Nanobody substitutions against the ISH1 transposase

The target is the ISH1 transposase from Natrinema, or possibly one domain of it.

Target sequence: MGRLRNLAQTFHEFATNHVEEPNAVADGDDRYAKSTKIALLLLKEEVNKPLRQFEDYLNEMPGILDVFRVKKSPGYTSFSVWDSEFSMQELRRLLC

Starting nanobody: QVQLQESGGGLVQAGGSLRLSCAASGSILRDSIAGWYRQAPGKEREFVAAIKSNGNANYADSVKGRFTISRDNAKNTVYLQMNSLKPEDTAVYYCAVLSLGDRIHLYWGQGTQVTVSS

Folding the sequences together gives this model.
């Protein structure tokens, strides 16, 4: 398994284990489970690339999208919204 | 630089117990999730257990009731108490720490071998 896929899987497992609705679709018009958003944000921060490069990275790496059960990377607008929704302080509150 | 050092692995008969330790350098455990993963030869790495800074813990179904994860923040160490060991638990066990301190970063130890003989 590739190093990046293992990282993505680790973040997904940590988020799923500590967020109440693993794999569940969030309420409203949001199609991403809370644990999925958090796992993708953690991966984005660890990879530490500009958002458009991160999108390309996810779409070009075999099996990473399957970890998150998505068919393609979320758009950069989704990540921007999620950055506002889950500050570092909120991530610490949820995961620590 | 931060290092994770596992210890406590070894050879044990089925039904026996081992306690793994993961000593962290620095203060990465303060705002973190710490966990244990394992990998048997020819298999994918699998999640074993994780524990938050606040003490809340989660376990893989295959180890629930037999394994206990804990942390000692004063000693900067995470433990995995493994009871009722089975040959299927034979693997290299890796400590992992997801730090949410100054930056998000995932740290890995080098692994410690656990071998459970029948």
């Amino acid at each position: 398994m590739g190093r990046l896929r293992n990282l993505a899987q680790t973040f997904h497992e940590f988020a799923t284990n500590h967020v109440e609705e693993p794999n569940a679709v969030a309420d409203g018009d949001d199609r991403y489970a809370k644990s999925t958003k958090i796992a993708l944000l953690l991966l984005k921060e660890e990879v530490n690339k500009p958002l458009r490069q991160f999108e390309d990275y996810l779409n070009e790496m075999p099996g990473i999208l399957d970890v998150f059960r998505v068919k393609k990377s979320p758009g950069y607008t989704s990540f921007s919204v999620w950055d506002s929704e889950f500050s570092m302080q909120e991530l610490r509150r949820l995961l620590c | 630089q931060v290092q994770l050092q596992e210890s406590g692995g070894g050879l044990v008969q089925a039904g026996g117990s081992l306690r793994l330790s993961c000593a962290a350098s620095g203060s990465i455990l303060r705002d973190s999730i710490a966990g244990w993963y394992r990998q048997a030869p020819g298999k994918e790495r699998e999640f074993v257990a994780a524990i938050k800074s606040n003490g809340n813990a989660n376990y893989a179904d295959s180890v629930k009731g037999r394994f206990t994860i804990s942390r000692d923040n004063a000693k900067n160490t995470v433990y995995l108490q493994m009871n009722s060991l089975k040959p299927e638990d034979t693997a290299v066990y890796y400590c992992a720490v997801l730090s949410l301190g100054d930056r998000i970063h995932l740290y890995w130890g080098q692994g410690t071998q656990v071998t459970v003989s029948s």

The site is mostly helical, spanning target residues Asn6 to His18, Leu42 to Glu46, and Met88 to the terminal Cys96. Both chains are numbered sequentially, without an antibody numbering scheme. All structures and binding outcomes here are computed rather than measured. Each step makes substitutions in the nanobody and is compared with the reference, the best design so far.

1. Bottom line on K52F/G101L: much poorer predicted binding. In the reference, CDR2 Lys52 lies against the target's His18, Leu95 and Cys96 and hydrogen-bonds to its Leu94 backbone, which phenylalanine's side chain cannot do. CDR3 Gly101 bonds through its backbone to target Arg92. The variant has no reliable pose.

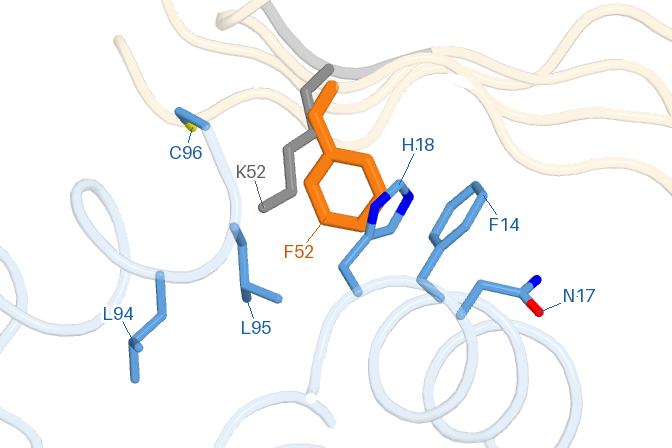
K52F overlaid on the reference pose near His18 and Leu94, with old side chains gray, new ones orange and target residues blue. Throughout, dashed lines are the polar contacts of just the one model drawn; the description keeps to bonds found in a majority of the models.

2. Relative to the reference, S32N/L100S makes the nanobody a far poorer predicted binder. CDR1 Ser32 only grazes the target, whereas CDR3 Leu100 rests on target Arg92, Leu95 and Cys96. No dependable pose emerges, perhaps because serine removes that nonpolar cover.

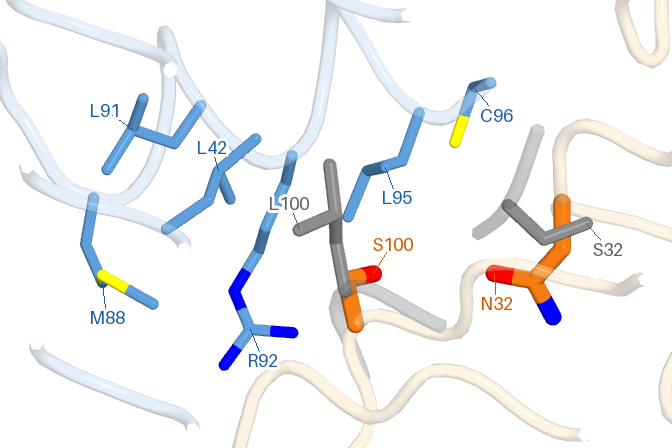
L100S/S32N near target Arg92, Leu95 and Cys96.

3. Predicted binding under A50Y/K52F is severely impaired. CDR2 Ala50 sits against target Phe14, where tyrosine may be too bulky, and Lys52 again loses its amine. With the placement uncertain, neither explanation can be checked.

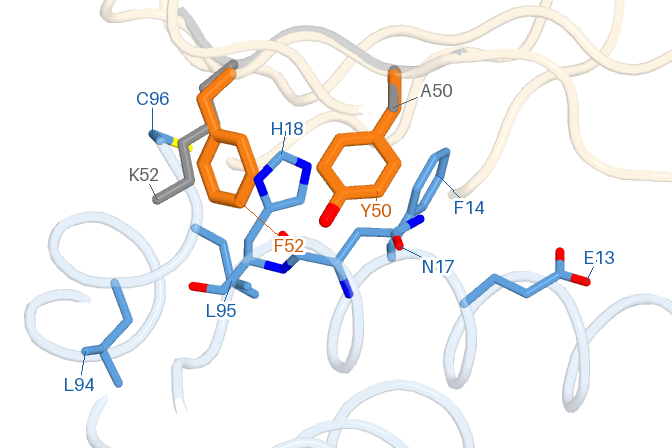
K52F/A50Y overlaid on the reference pose near target Phe14 and His18.

4. L98F/I104L is predicted to be highly detrimental to binding. In CDR3, Leu98 contacts target Phe11 and Phe14, and Ile104 contacts target Leu42, Glu45 and Met88. The variant cannot be placed confidently. Both replacements are hydrophobic, so shape may be the problem.

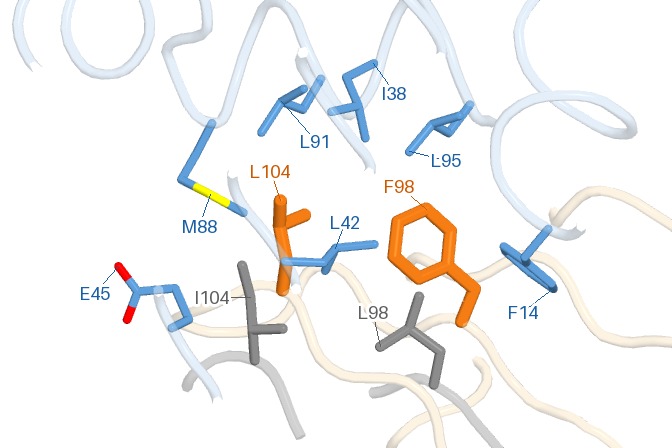
I104L/L98F near target Phe14, Leu42 and Met88.

5. In the R30S/K52M variant, modelled recognition of the target is poorer. CDR1 Arg30 has no steady contact to lose. Methionine approximates Lys52's length but lacks its amine, a possible reason that no convincing pose appears.

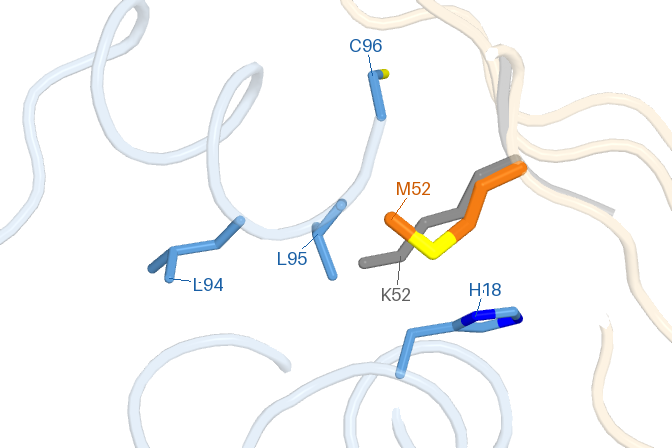
K52M near target His18, Leu94 and Leu95.

6. Bottom line on K52I/N58G: a large predicted loss of binding. CDR2 Asn58 hydrogen-bonds to the target's His18 and Asn17 backbone. The pair removes both this amide and the Lys52 amine, plausibly why the pose becomes uncertain.

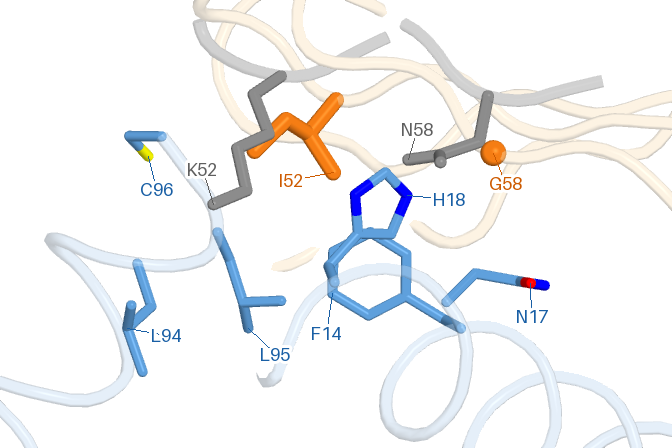
K52I/N58G near target Asn17, His18 and Leu94.

7. R103D/L106Y makes the nanobody a much weaker binder in the model, with no trustworthy pose. In CDR3, Arg103 brushes target Glu46, which aspartate could repel. Leu106 nestles against target Leu7, Thr10 and Phe11, where tyrosine may not fit.

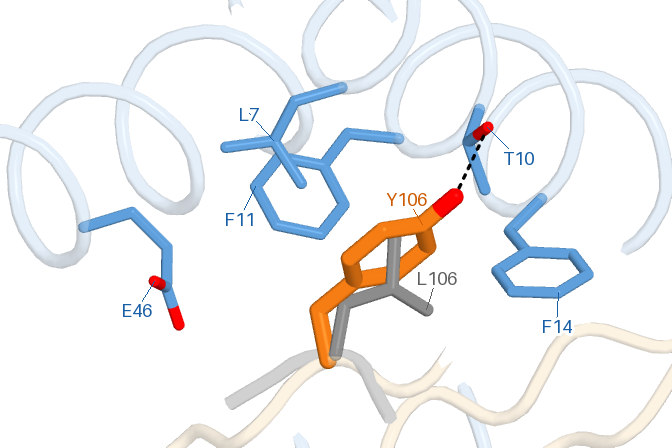
L106Y near target Leu7, Thr10 and Phe11.

8. Computed binding under I33F/K52D is strongly impaired. CDR1 Ile33 touches target Phe14, His18 and Leu95. A ring could crowd this spot, while aspartate shortens position 52 and reverses its charge. The pose is too uncertain to tell which matters.

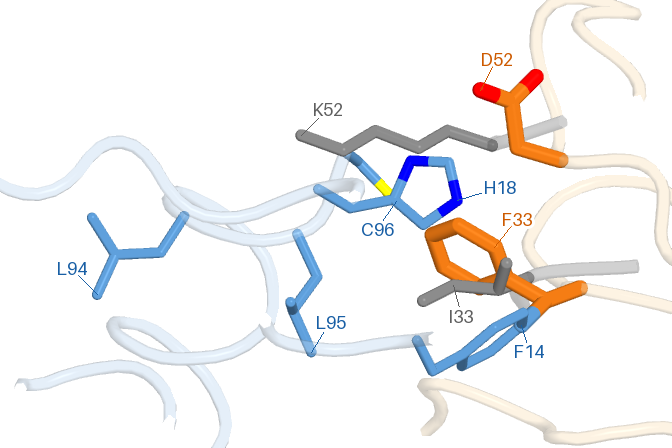
I33F/K52D near target Phe14, His18 and Leu95.

9. S53T/L106V is predicted to be roughly neutral for binding. In CDR2, Thr53 loses serine's backbone hydrogen bond to target Cys96. Val106 gives up target Thr10 but keeps Leu7 and Phe11, suggesting that a smaller aliphatic residue suffices. The reference stays.

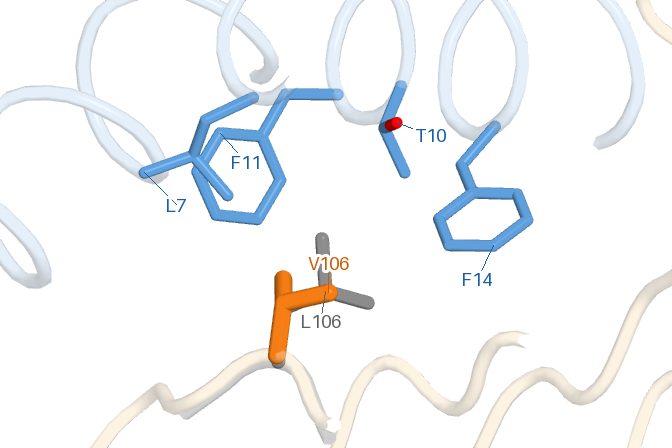
L106V near target Leu7, Thr10 and Phe11.

10. In the I33Y/L98M variant, predicted recognition is poorer. Both original residues rest on target Phe14. A bulky ring and a flexible methionine may fit there less well, though no reliable pose is available to show it.

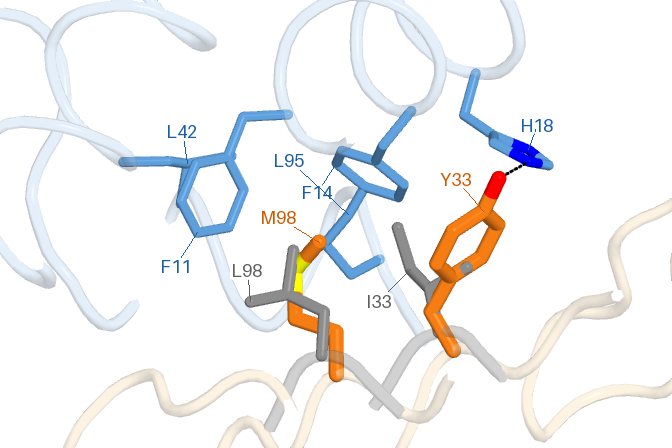
I33Y/L98M near target Phe11, Phe14 and His18.

11. Bottom line on A96V/G101S: improved predicted binding. In CDR3, Val96 just reaches target Thr10 and Phe14, where alanine had no steady contact, while Ser101 only grazes target Arg92, without glycine's backbone bond. Nanobody Tyr37, Asn54 and Leu100 add packing, but Ala50 loses Phe14 and Asn58 loses both hydrogen bonds. These mixed changes do not clearly explain the gain. The variant becomes the reference.

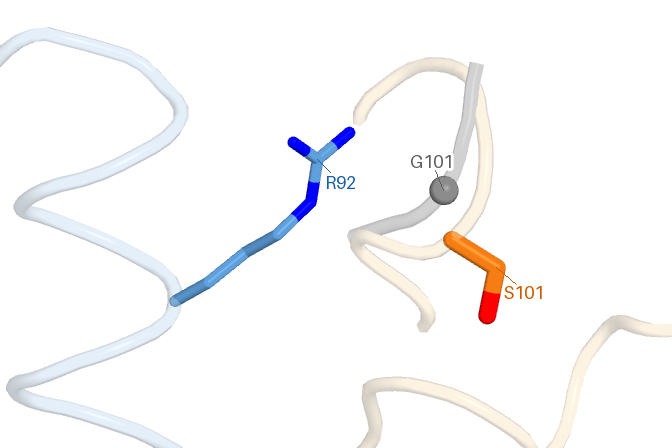
G101S beside target Arg92.

12. Relative to the new reference, I33L/I104V makes the nanobody a better predicted binder. Leu33 keeps target Phe14 and His18 but lets go of Leu95. Val104 retains isoleucine's partners and adds target Phe11. Nanobody Phe47 now meets target Phe14, and Asn58 regains its bond to the target's Asn17 backbone. The compact side chains may seat the interface more snugly, though neither is tested alone. Both are carried forward.

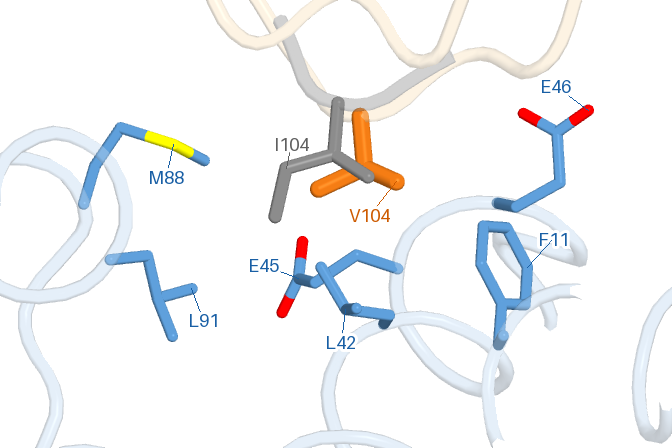
I104V near target Phe11, Leu42, Glu45 and Met88.

13. Modelled binding under N58K/L98F is greatly impaired. Lys58 stays against target His18 but loses the Asn17 backbone bond. Phe98 adds target Leu42 and Leu95 to leucine's contacts, so touching more residues does not guarantee a gain. Phe98 also features in step 4, hinting that the ring is too large.

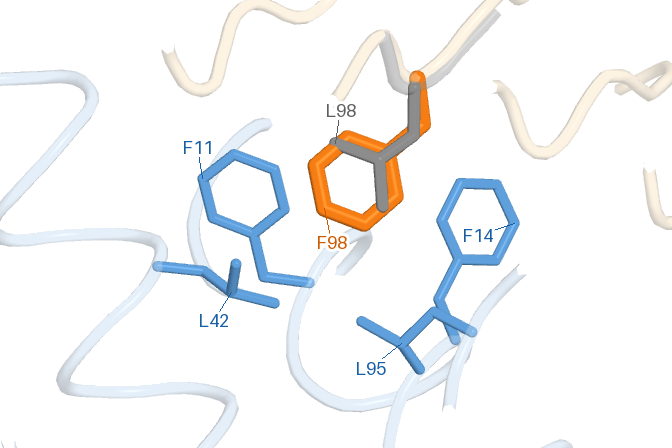
L98F near target Phe11, Phe14, Leu42 and Leu95.

14. S101D/L106N is expected to be very detrimental to binding, and the pose is unresolved. In the current reference, Ser101 does bond through its backbone to target Arg92. Aspartate adds a charge there, while Asn106 brings a polar amide to the target's Leu7 and Phe11, probably a poor match.

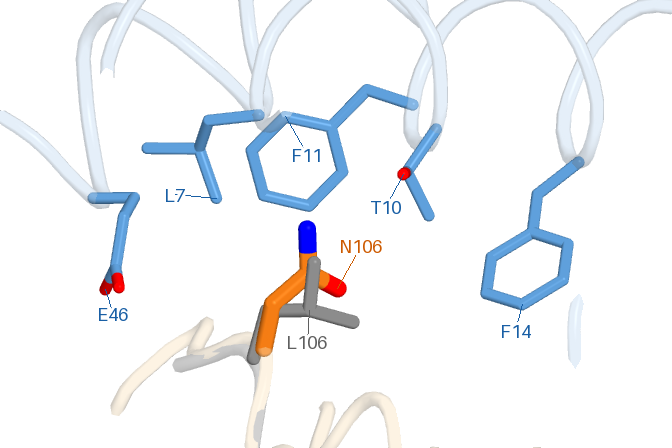
L106N overlaid on the reference pose near target Leu7 and Phe11.

15. In the A50I/S53D variant, computed recognition is poorer. Ala50 only skims target His18, whereas Ile50 presses on both His18 and Phe14, and nanobody Phe47 shifts from Phe14 to Asn17. Asp53 still touches target Cys96 but loses the backbone bond. Crowding, or an acid near the target's terminal carboxylate, could be responsible.

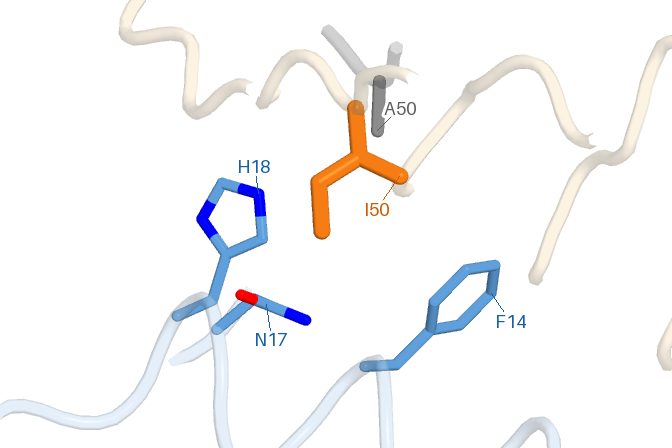
A50I near target Phe14, Asn17 and His18.

16. Bottom line on N54R/L100I: better predicted binding. In CDR2, Arg54 keeps asparagine's backbone bond to target Cys96, packs against that residue and adds a hydrogen bond to the target's Arg93 backbone. Ile100 drops target Met88 but keeps Leu91, Arg92, Leu95 and Cys96. A long, positive side chain plausibly suits this helix end, although the pair shares the credit. This is the new reference.

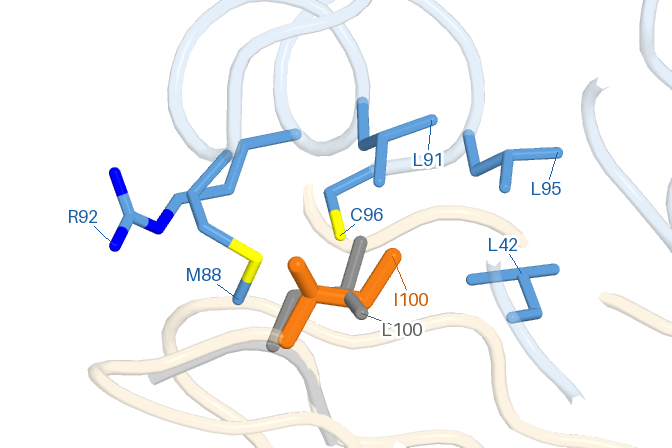
L100I near target Leu91, Arg92, Leu95 and Cys96.

17. L98Q/I100T makes the nanobody a far worse predicted binder, without a credible pose. Leu98 covers target Phe11 and Phe14, and Ile100 covers target Leu91 and Leu95. Polar replacements probably serve these nonpolar surfaces badly.

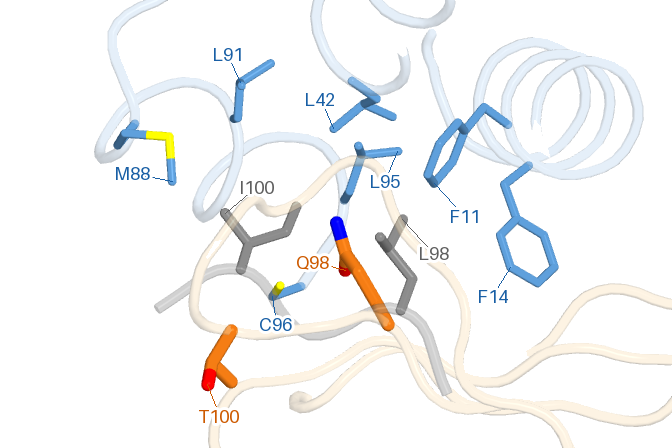
I100T/L98Q overlaid on the reference pose near target Phe11, Phe14 and Leu95.

18. Predicted binding under K52N/S101G is impaired. The shorter Asn52 retains only target Cys96, losing His18, Leu95 and the Leu94 bond, while Gly101 keeps the backbone bond to target Arg92. Nanobody Arg54 loses its Cys96 bond, and a new salt bridge from nanobody Glu44 to target Arg5 evidently does not compensate. Lysine's lost reach is the likelier cause.

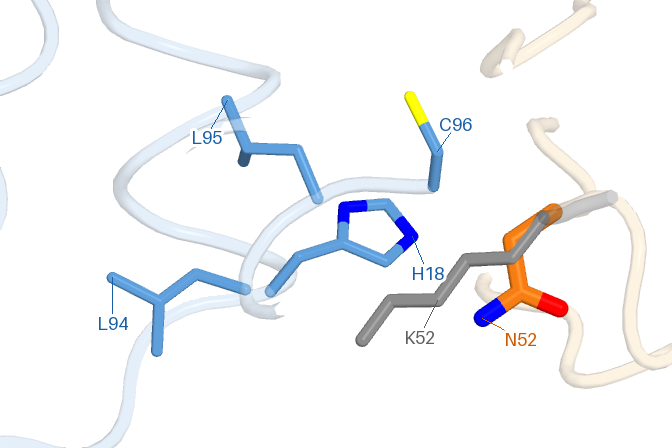
K52N near target His18, Leu94, Leu95 and Cys96.

The best design comes from step 16 and carries I33L/N54R/A96V/L100I/G101S/I104V. It is predicted to bind far better than the starting nanobody, with moderate confidence in the interface.

Final nanobody: QVQLQESGGGLVQAGGSLRLSCAASGSILRDSLAGWYRQAPGKEREFVAAIKSRGNANYADSVKGRFTISRDNAKNTVYLQMNSLKPEDTAVYYCVVLSISDRVHLYWGQGTQVTVSS

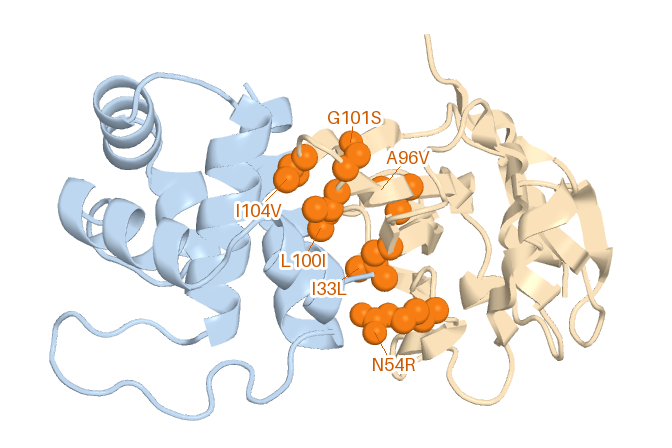
The final complex, with the target pale blue, the nanobody pale orange and substituted side chains as orange spheres.

The predictions favor modest aliphatic side chains over the target's hydrophobic surface: nanobody Leu33, Val96 and Leu98 around Phe14, Ile100 on Leu91 and Leu95, Val104 by Phe11, Leu42 and Met88, and leucine or valine at 106 on Leu7 and Phe11. At the target's C-terminus they favor long, positive Lys52 and Arg54, which bond to its backbone. The best design also keeps hydrogen bonds from nanobody Tyr37, Arg45, Asn58 and His105 to target Glu13, Thr10, Asn17 and Glu46, respectively.

Substitutions to avoid, judging only from pairs, are any replacement of Lys52 or Asn58, aromatic rings at 33, 98 or 106, added bulk at 50, and polar side chains at 98, 100 or 106.